# An antibody Fv against a GGDEF domain

The starting design was an antibody Fv set against a GGDEF domain-containing protein from Ruminococcus sp. 5_1_39BFAA. All structures and binding effects here were predicted by modelling, and none was measured.

Target: MILDINNLKQINDRYGHRSGDRLIITAAEYIKKSFGQQGKCYRIGGDEFLVICRSCSEEQTANAVAALQEQIKNETGEKGISLQIAAGYAVQRQEDTAESLFQRADNCMYENKEKMKRACR

Starting design: VH: EVKLVESGGGLVQPGGSLRLSCATSGFTFSRFNVAWVRQPPGKALEWLAFISNPRNGGTTDYSASVKGRFTISRDNSQSILYLQMNTLRAEDSATYYCARTLGGLRLFLYWGQGTLVTVSA VL: QVLMTQTPLSLPVSLGDQASISCRSSQSEEDLFIVSSVEWYLQKPGQSPKLLIYKEFFRASGVPDRFSGSGSGTDFTLKISRVEAEDLGVYYCFQFNGGWGTFGGGTKLEIK

This is the structural model for those sequences.
């Protein structure tokens, strides 16, 4: 599963790097709470995260993502800075290489991010 | 299929400047993170610089050895990665590799063949 | 800054031997992640590096199952169960930690 913090550059530009760093820390804490027992959580970029779960079903993964995104809706900062996370996942298929698996998760996250942009404003 | 080709290496005097290019093909360049890694003759690999894809804001990171002297950049329309090297020193003499990451992961799945930079009076 | 220490620097073996290469990192205390991992690369003479092992000890496509990774925290090991001639070269561990990537110093695997 690949997760991305929406609009982090814009938040850094408008509110400063300290506000952006707090969002990254908050995102990491939510991700660890949601997936830390079932999988291993990595930070793979400034605003991107990876979760690897070796024993999760597609249904378990989908439910966990929905629960994460619902919990995040309630995380509104005192200055009105809201945390938004785009997420994508893929469950390994028989024909997958590591590259094809991660690429399918990345494509899913990209689609989710684009859907969030169209719904916003 | 996936192909990365470095160019622009050569002989340069200390204090000089050089611009390296990495022409890429066989993948959608704007979807991937890319990096520069160097290897002095007979020595270990050294990670130098990283630039994220546009989705992640094109964020750059540098090793301490080159920060302030080298600038990584990308042209997503032409699928070219660049390294601008200023204030070159003898210790910058190395083979310079460009590399593409695996999706959003900061690990190097595909490498170019390298271009040699020699800094000598 | 993360330092990556590889041992040994040179590892002479006979074909068919087991080989074991160690990598130790100086992990940053400000990391938010619960898991530390390294990547392993092989550079054969005259070639660019190639990825062998990455996150959760996955083998890259085309890497034989005689290669395996293990370790946690700051200590990591690459094992080759039966060394073949095609395995010769210099092995590097790599760790990306926050905004910083670091290669180890390398381990040369060679025939004695």
């Amino acid at each position: 599963m690949i997760l991305d913090i929406n609009n982090l550059k814009q938040i850094n530009d408008r509110y400063g790097h300290r506000s952006g760093d707090r969002l990254i820390i908050t995102a990491a804490e939510y991700i660890k709470k949601s997936f830390g027992q079932q999988g291993k959580c990595y930070r793979i970029g400034g605003d991107e995260f990876l979760v690897i779960c070796r024993s999760c079903s597609e249904e378990q993964t989908a439910n966990a993502v929905a629960a994460l995104q619902e919990q995040i809706k309630n995380e509104t900062g005192e200055k009105g800075i809201s945390l938004q996370i785009a997420a994508g996942y893929a469950v390994q298929r028989q024909e997958d290489t590591a590259e094809s698996l991660f690429q399918r998760a990345d494509n899913c996250m990209y689609e989710n991010k684009e859907k969030m942009k169209r719904a916003c404003r | 299929e996936v192909k990365l080709v470095e160019s622009g290496g050569g002989l340069v005097q200390p204090g000089g400047s050089l611009r390296l290019s990495c022409a890429t093909s066989g993948f959608t360049f704007s979807r991937f993170n890319v990096a520069w890694v160097r290897q002095p003759p007979g020595k270990a690999l050294e990670w130098l610089a990283f630039i994220s894809n546009p989705r992640n804001g094109g964020t750059t990171d540098y090793s301490a050895s080159v920060k302030g002297r080298f600038t990584i950049s990308r042209d997503n329309s032409q699928s070219i990665l660049y390294l601008q090297m200023n204030t070159l020193r003898a210790e910058d003499s190395a083979t310079y590799y460009c590399a593409r990451t695996l999706g959003g992961l900061r690990l190097f799945l595909y490498w170019g063949q390298g271009t040699l930079v020699t800094v000598s009076a | 800054q993360v330092l990556m220490t590889q041992t040994p620097l040179s590892l002479p073996v006979s074909l068919g031997d087991q080989a074991s290469i160690s990598c130790r990192s100086s992990q940053s205390e400000e990391d938010l992640f619960i898991v530390s991992s390294v990547e392993w690369y092989l550079q054969k003479p005259g070639q660019s590096p190639k990825l062998l092992i990455y996150k959760e000890f996955f083998r890259a496509s085309g890497v034989p199952d005689r290669f395996s990774g293990s370790g946690s925290g700051t200590d990591f090991t690459l094992k080759i169960s039966r060394v073949e001639a095609e395995d010769l070269g210099v092995y590097y561990c790599f760790q990306f930690n926050g905004g910083w990537g670091t290669f180890g110093g390398g381990t040369k695997l060679e025939i004695k």

Numbering ran sequentially along each chain, not by an antibody scheme. Binder residues are marked heavy or light.

Heavy CDR-H3 laid leucines against target I44, L50 and F102, while heavy R55 and R100 formed salt bridges with target D106 and E99. The light chain covered the strand around target Y42. Each variant was compared with the template, the best design up to that point.

## CDR-H3 and the helix at target E99

The first variant combined heavy L105Y and Y110N. The leucine had packed against target I44, L50 and F102, and the tyrosine had hydrogen-bonded to target E99. The pair was far inferior by the score, and the model could not place it reliably. A polar hydroxyl may have suited the hydrophobic patch poorly, but this variant alone could not separate the mutations.

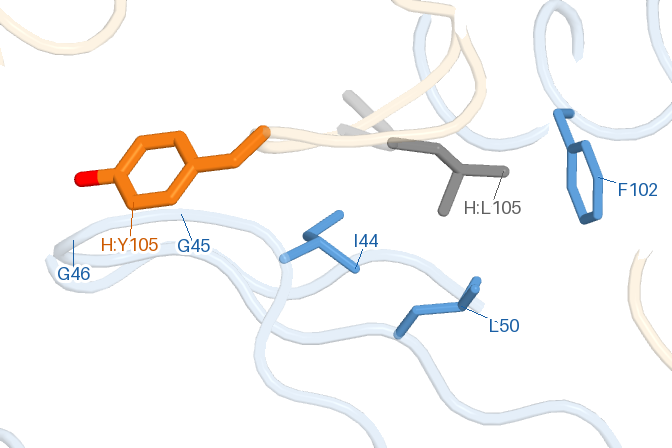
Heavy L105Y overlaid on the earlier pose near target I44, L50 and F102, with the old side chain gray, the new one orange and target residues blue. These views use one predicted model apiece and draw its polar contacts as dashes; the description keeps to bonds found in a majority of the models.

Heavy Y110N was then tried alone, removing the tyrosine that bonded to target E99. The score was essentially unchanged. The asparagine made no lasting contact, so that hydrogen bond appeared dispensable, and L105Y became the likelier cause of the preceding loss.

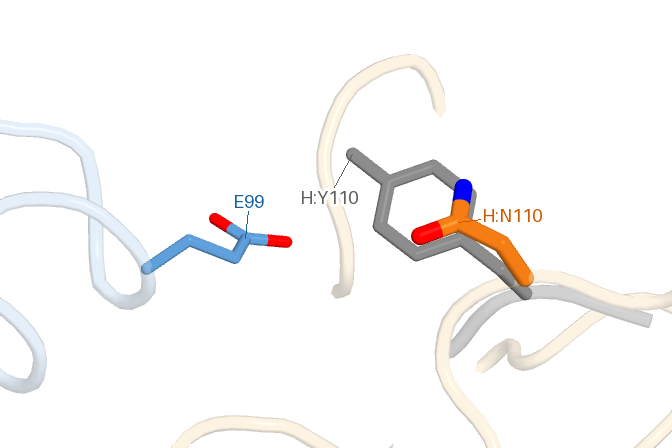
Heavy Y110N beside target E99.

Heavy L109W enlarged a residue that had rested on target E99. This variant scored level with the template. The tryptophan packed on target A98 instead, while light Y54 lost that contact, suggesting an exchange with no net gain.

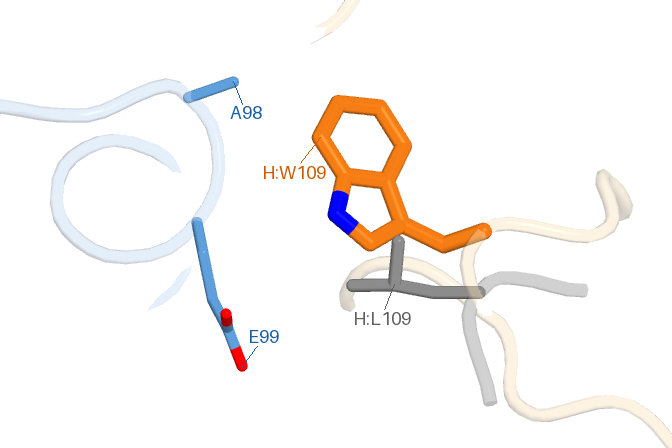
Heavy L109W with target A98 and E99.

## CDR-H2 and target E48

Heavy N56R replaced an asparagine that hydrogen-bonded to target E48. It was superior by the score and became the template. The arginine formed salt bridges with target E48 and D106 and packed against target E48 and Y110. Its length and positive charge probably let it engage two carboxylates where the neutral amide had reached one.

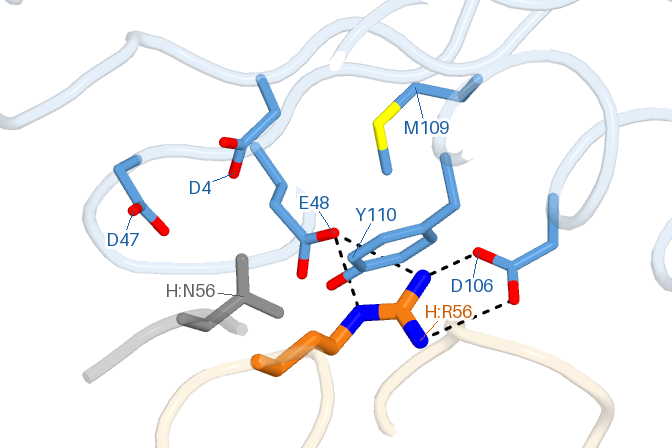
Heavy N56R among target D47, E48, D106 and Y110.

## CDR-L1, CDR-H3 and the central strands

Light I34A shortened a side chain that, in the new template, lay against target C41, Y42, R43 and F49. The score hardly moved. Alanine kept no consistent contact, but neighboring light F33 picked up target Y42 and R43, so the loop seemed able to compensate.

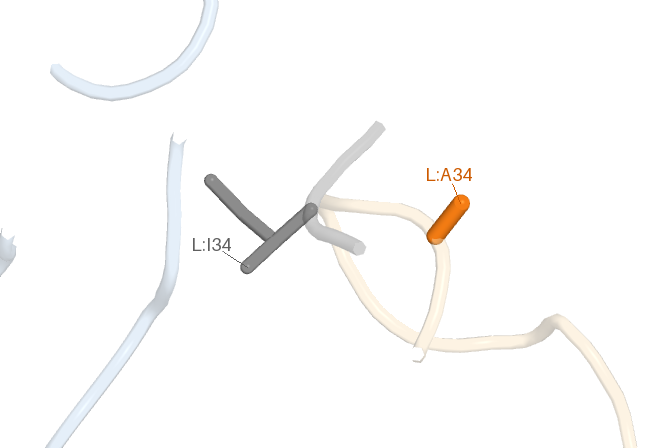
Light I34A, with the old binder overlaid on the new pose and no target residue close enough to draw.

Heavy G104F added a ring where glycine had only grazed target I44 and E48. By the score this variant was superior, and it became the template, retaining heavy R56. The phenylalanine packed against target I2, I44, L50, F102 and D106, probably covering hydrophobic surface that glycine had left open. Meanwhile, light I34 lost its contacts with target Y42, R43 and F49.

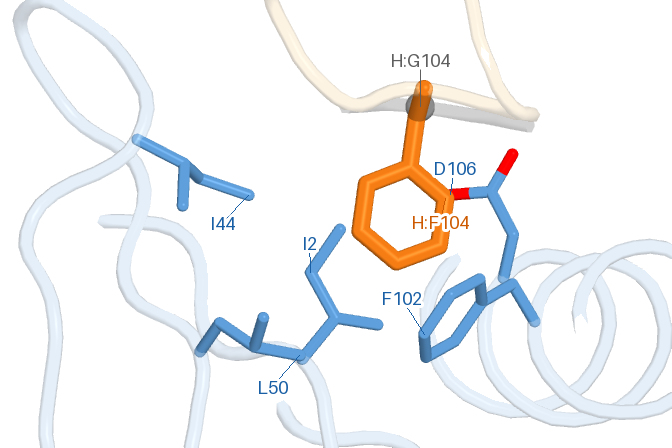
Heavy G104F with target I2, I44, L50, F102 and D106.

## CDR-H2 and the helix at target D106

Heavy R56S removed the arginine bridging target E48 and D106. The result was inferior by the score. Serine merely brushed target E48 and K113, the pose shifted, and heavy R100 lost its salt bridge to target E99. Like the original asparagine, serine presumably lacked the reach and charge for this acidic pair.

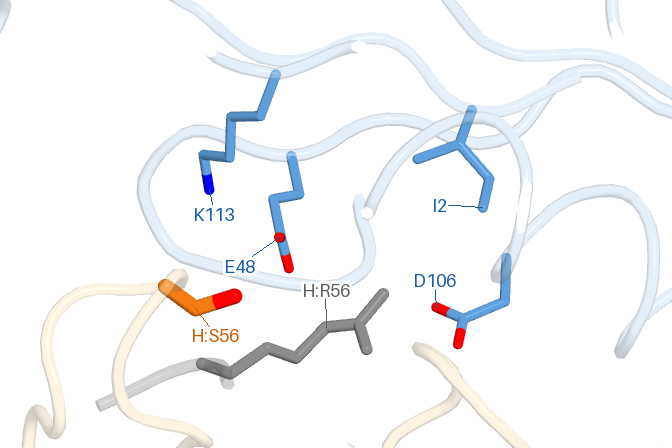
Heavy R56S near target E48, D106 and K113.

Heavy R55V and L105W came together. The arginine had a salt bridge to target D106, a hydrogen bond to target N107 and packing on target Y110, and the leucine touched target I44 and F102. The score rated the pair inferior. Valine packed on target Y110 and K113, with a backbone hydrogen bond to target K117, while tryptophan contacted target I44, L50 and F102. The heavy R100 salt bridge again disappeared. Lost charge pairing or added bulk could have been responsible, since neither mutation was tested alone.

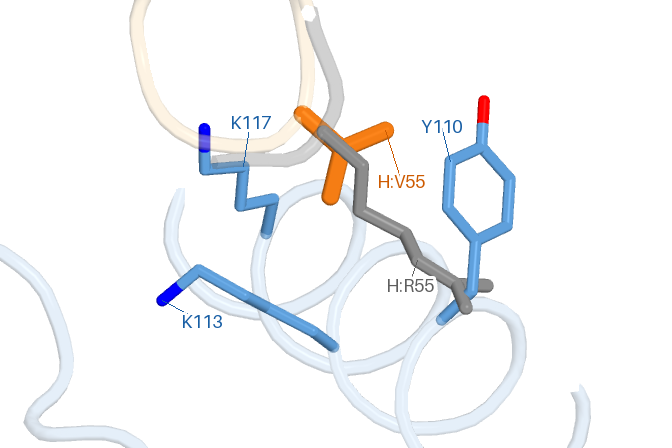
Heavy R55V near target Y110, K113 and K117, with the old binder overlaid on the new pose.

## CDR-L1 and the strand at target C41

Light I34L and V35D changed adjacent residues. The isoleucine by now had no stable contact, and the valine packed on target Y42. Superior by the score, this variant became the template, keeping heavy R56 and F104.

The leucine settled against target A28, C41, R43 and F49. The aspartate packed on target K40 and Y42 and hydrogen-bonded to the backbone of target C41, through both its main chain and its side chain. Nonpolar packing beside backbone pairing plausibly fastened the loop to the strand, though the credit could not be divided.

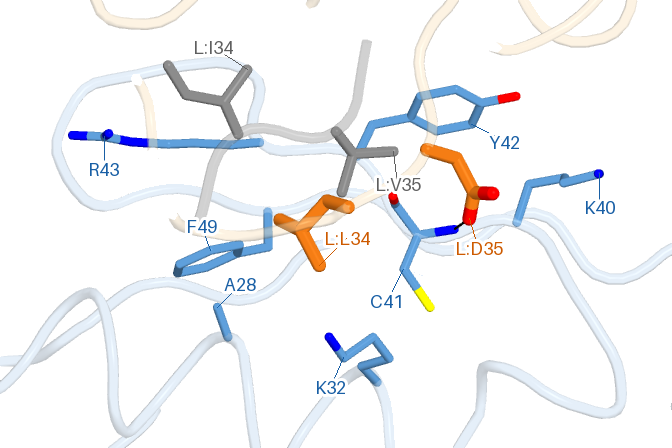
Light I34L and V35D with target A28, K40, C41, Y42, R43 and F49.

## Loops around the interface

Heavy G103V replaced a glycine in faint contact with target E99. The variant was comparable to the template by the score. Valine packed on target E99, F102 and Q103, but these added contacts brought no evident benefit, perhaps because that surface was partly polar.

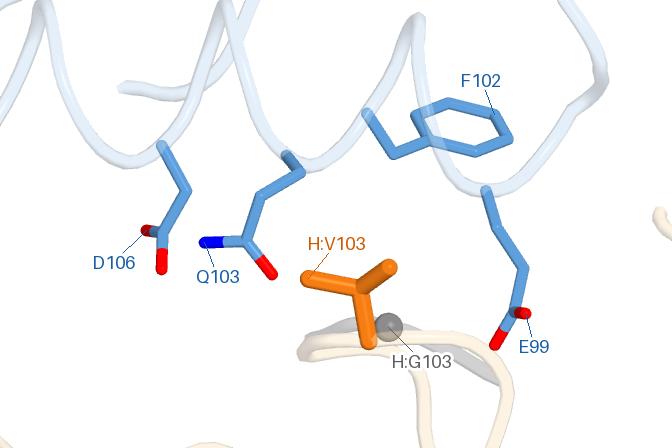
Heavy G103V with target E99, F102, Q103 and D106.

Heavy S52K put a positive charge where serine had no regular target contact. It made no real difference to the score. The lysine found no partner either, suggesting that charge in CDR-H2 helped only where it reached an acid.

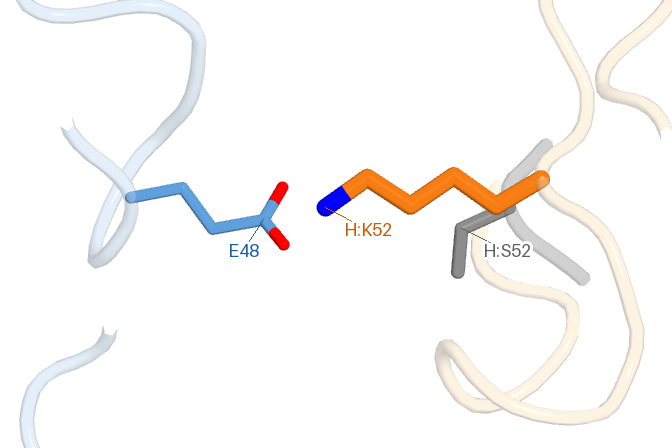
Heavy S52K and target E48.

Light F33N replaced a ring that now only skimmed target K32. The score stayed about where it was. Asparagine touched the same lysine just as lightly, so the ring had probably contributed little in this template.

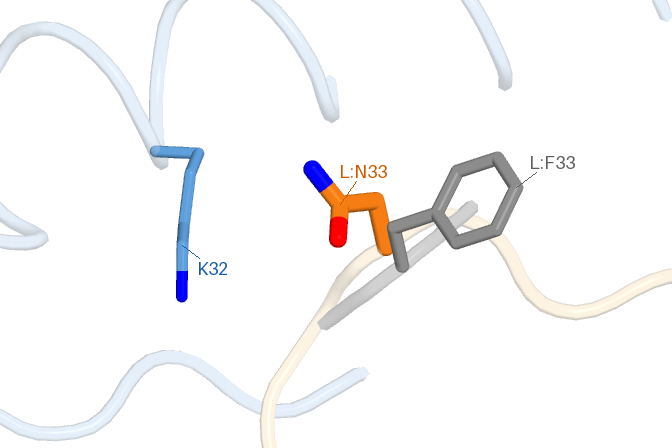
Light F33N beside target K32.

Light F57E introduced an acid at a position with no persistent target contact. This variant and the template scored alike. The glutamate formed salt bridges with target K40 and R54, whose attraction may have been offset by the cost of shedding water.

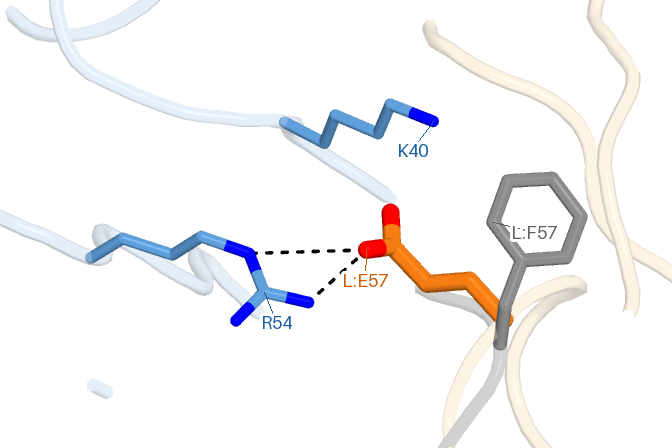
Light F57E with target K40 and R54.

Heavy P54K changed a CDR-H2 proline that stood clear of the target. The effect on the score was negligible. The lysine also stayed clear, consistent with a position outside the interface.

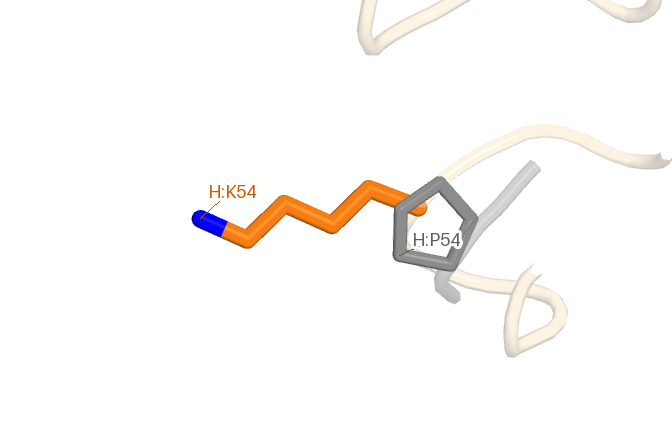
Heavy P54K, with no target residue near enough to draw.

## CDR-H3 at target I44 and the light-chain loops

Heavy R106K was paired with light F57E. The arginine had only glancing contact with target I44 and G45, and the phenylalanine had no steady partner. Again the score was on a par with the template's. Lysine grazed target I44 and glutamate once more bridged target K40 and R54. As F57E alone had been neutral, the conservative heavy-chain swap appeared neutral too.

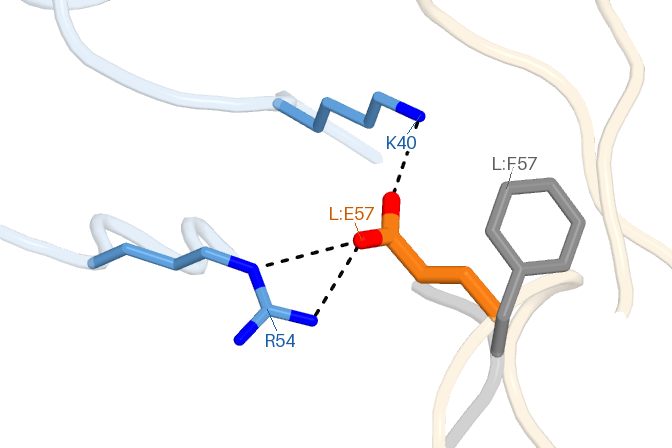
Light F57E, from the paired variant, with target K40 and R54.

Heavy L105Q was combined with light F33V. The leucine had packed on target I44 and F102, while the phenylalanine lightly touched target K32. By the score, this variant was far inferior. Glutamine made a backbone-to-backbone hydrogen bond with target I44, and valine packed on target E29. Heavy F104 left target I2, L50 and F102 for G45 and E48. Since light position 33 had tolerated asparagine, the likelier cause was a polar glutamine unsettling the hydrophobic cluster, although it was not tested alone.

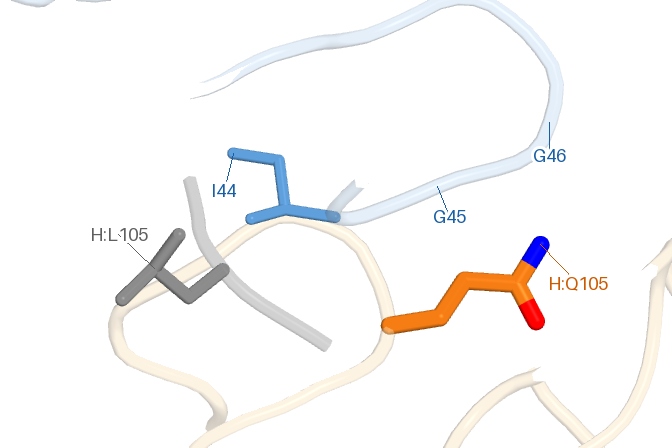
Heavy L105Q near target I44, G45 and G46, with the old binder overlaid on the new pose.

## The resulting design and what the target favored

The best design carried heavy N56R and G104F with light I34L and V35D. It was far superior to the start by the score, and its interface was predicted with moderate confidence.

Final design: VH: EVKLVESGGGLVQPGGSLRLSCATSGFTFSRFNVAWVRQPPGKALEWLAFISNPRRGGTTDYSASVKGRFTISRDNSQSILYLQMNTLRAEDSATYYCARTLGFLRLFLYWGQGTLVTVSA VL: QVLMTQTPLSLPVSLGDQASISCRSSQSEEDLFLDSSVEWYLQKPGQSPKLLIYKEFFRASGVPDRFSGSGSGTDFTLKISRVEAEDLGVYYCFQFNGGWGTFGGGTKLEIK

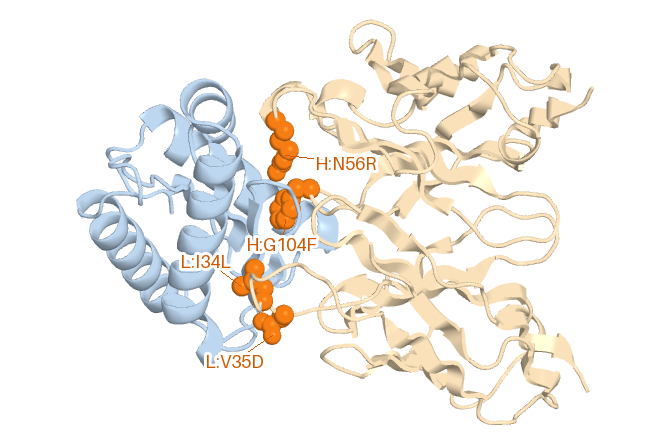
The final complex, with the target pale blue, the binder pale orange and side chains that differ from the start as orange spheres.

The predictions favored a hydrophobic center, with phenylalanine at heavy 104 and leucine at heavy 105 covering the patch formed by target I2, I44, L50 and F102. Beside it, they favored a long positive side chain, arginine, at heavy 56 to span target E48 and D106. Heavy R55 and R100 supplied further salt bridges to target D106 and E99. On the light chain, they favored L34 and D35 together, pairing nonpolar packing near target F49 with hydrogen bonds to the target C41 backbone.

The predictions argued against a short neutral residue at heavy 56 and against replacing heavy L105, especially with a polar group, although every change at 105 came with a second mutation. Extra bulk at heavy 103 or 109, lysines that reached no partner, and added salt bridges to target K40 and R54 brought no predicted gain.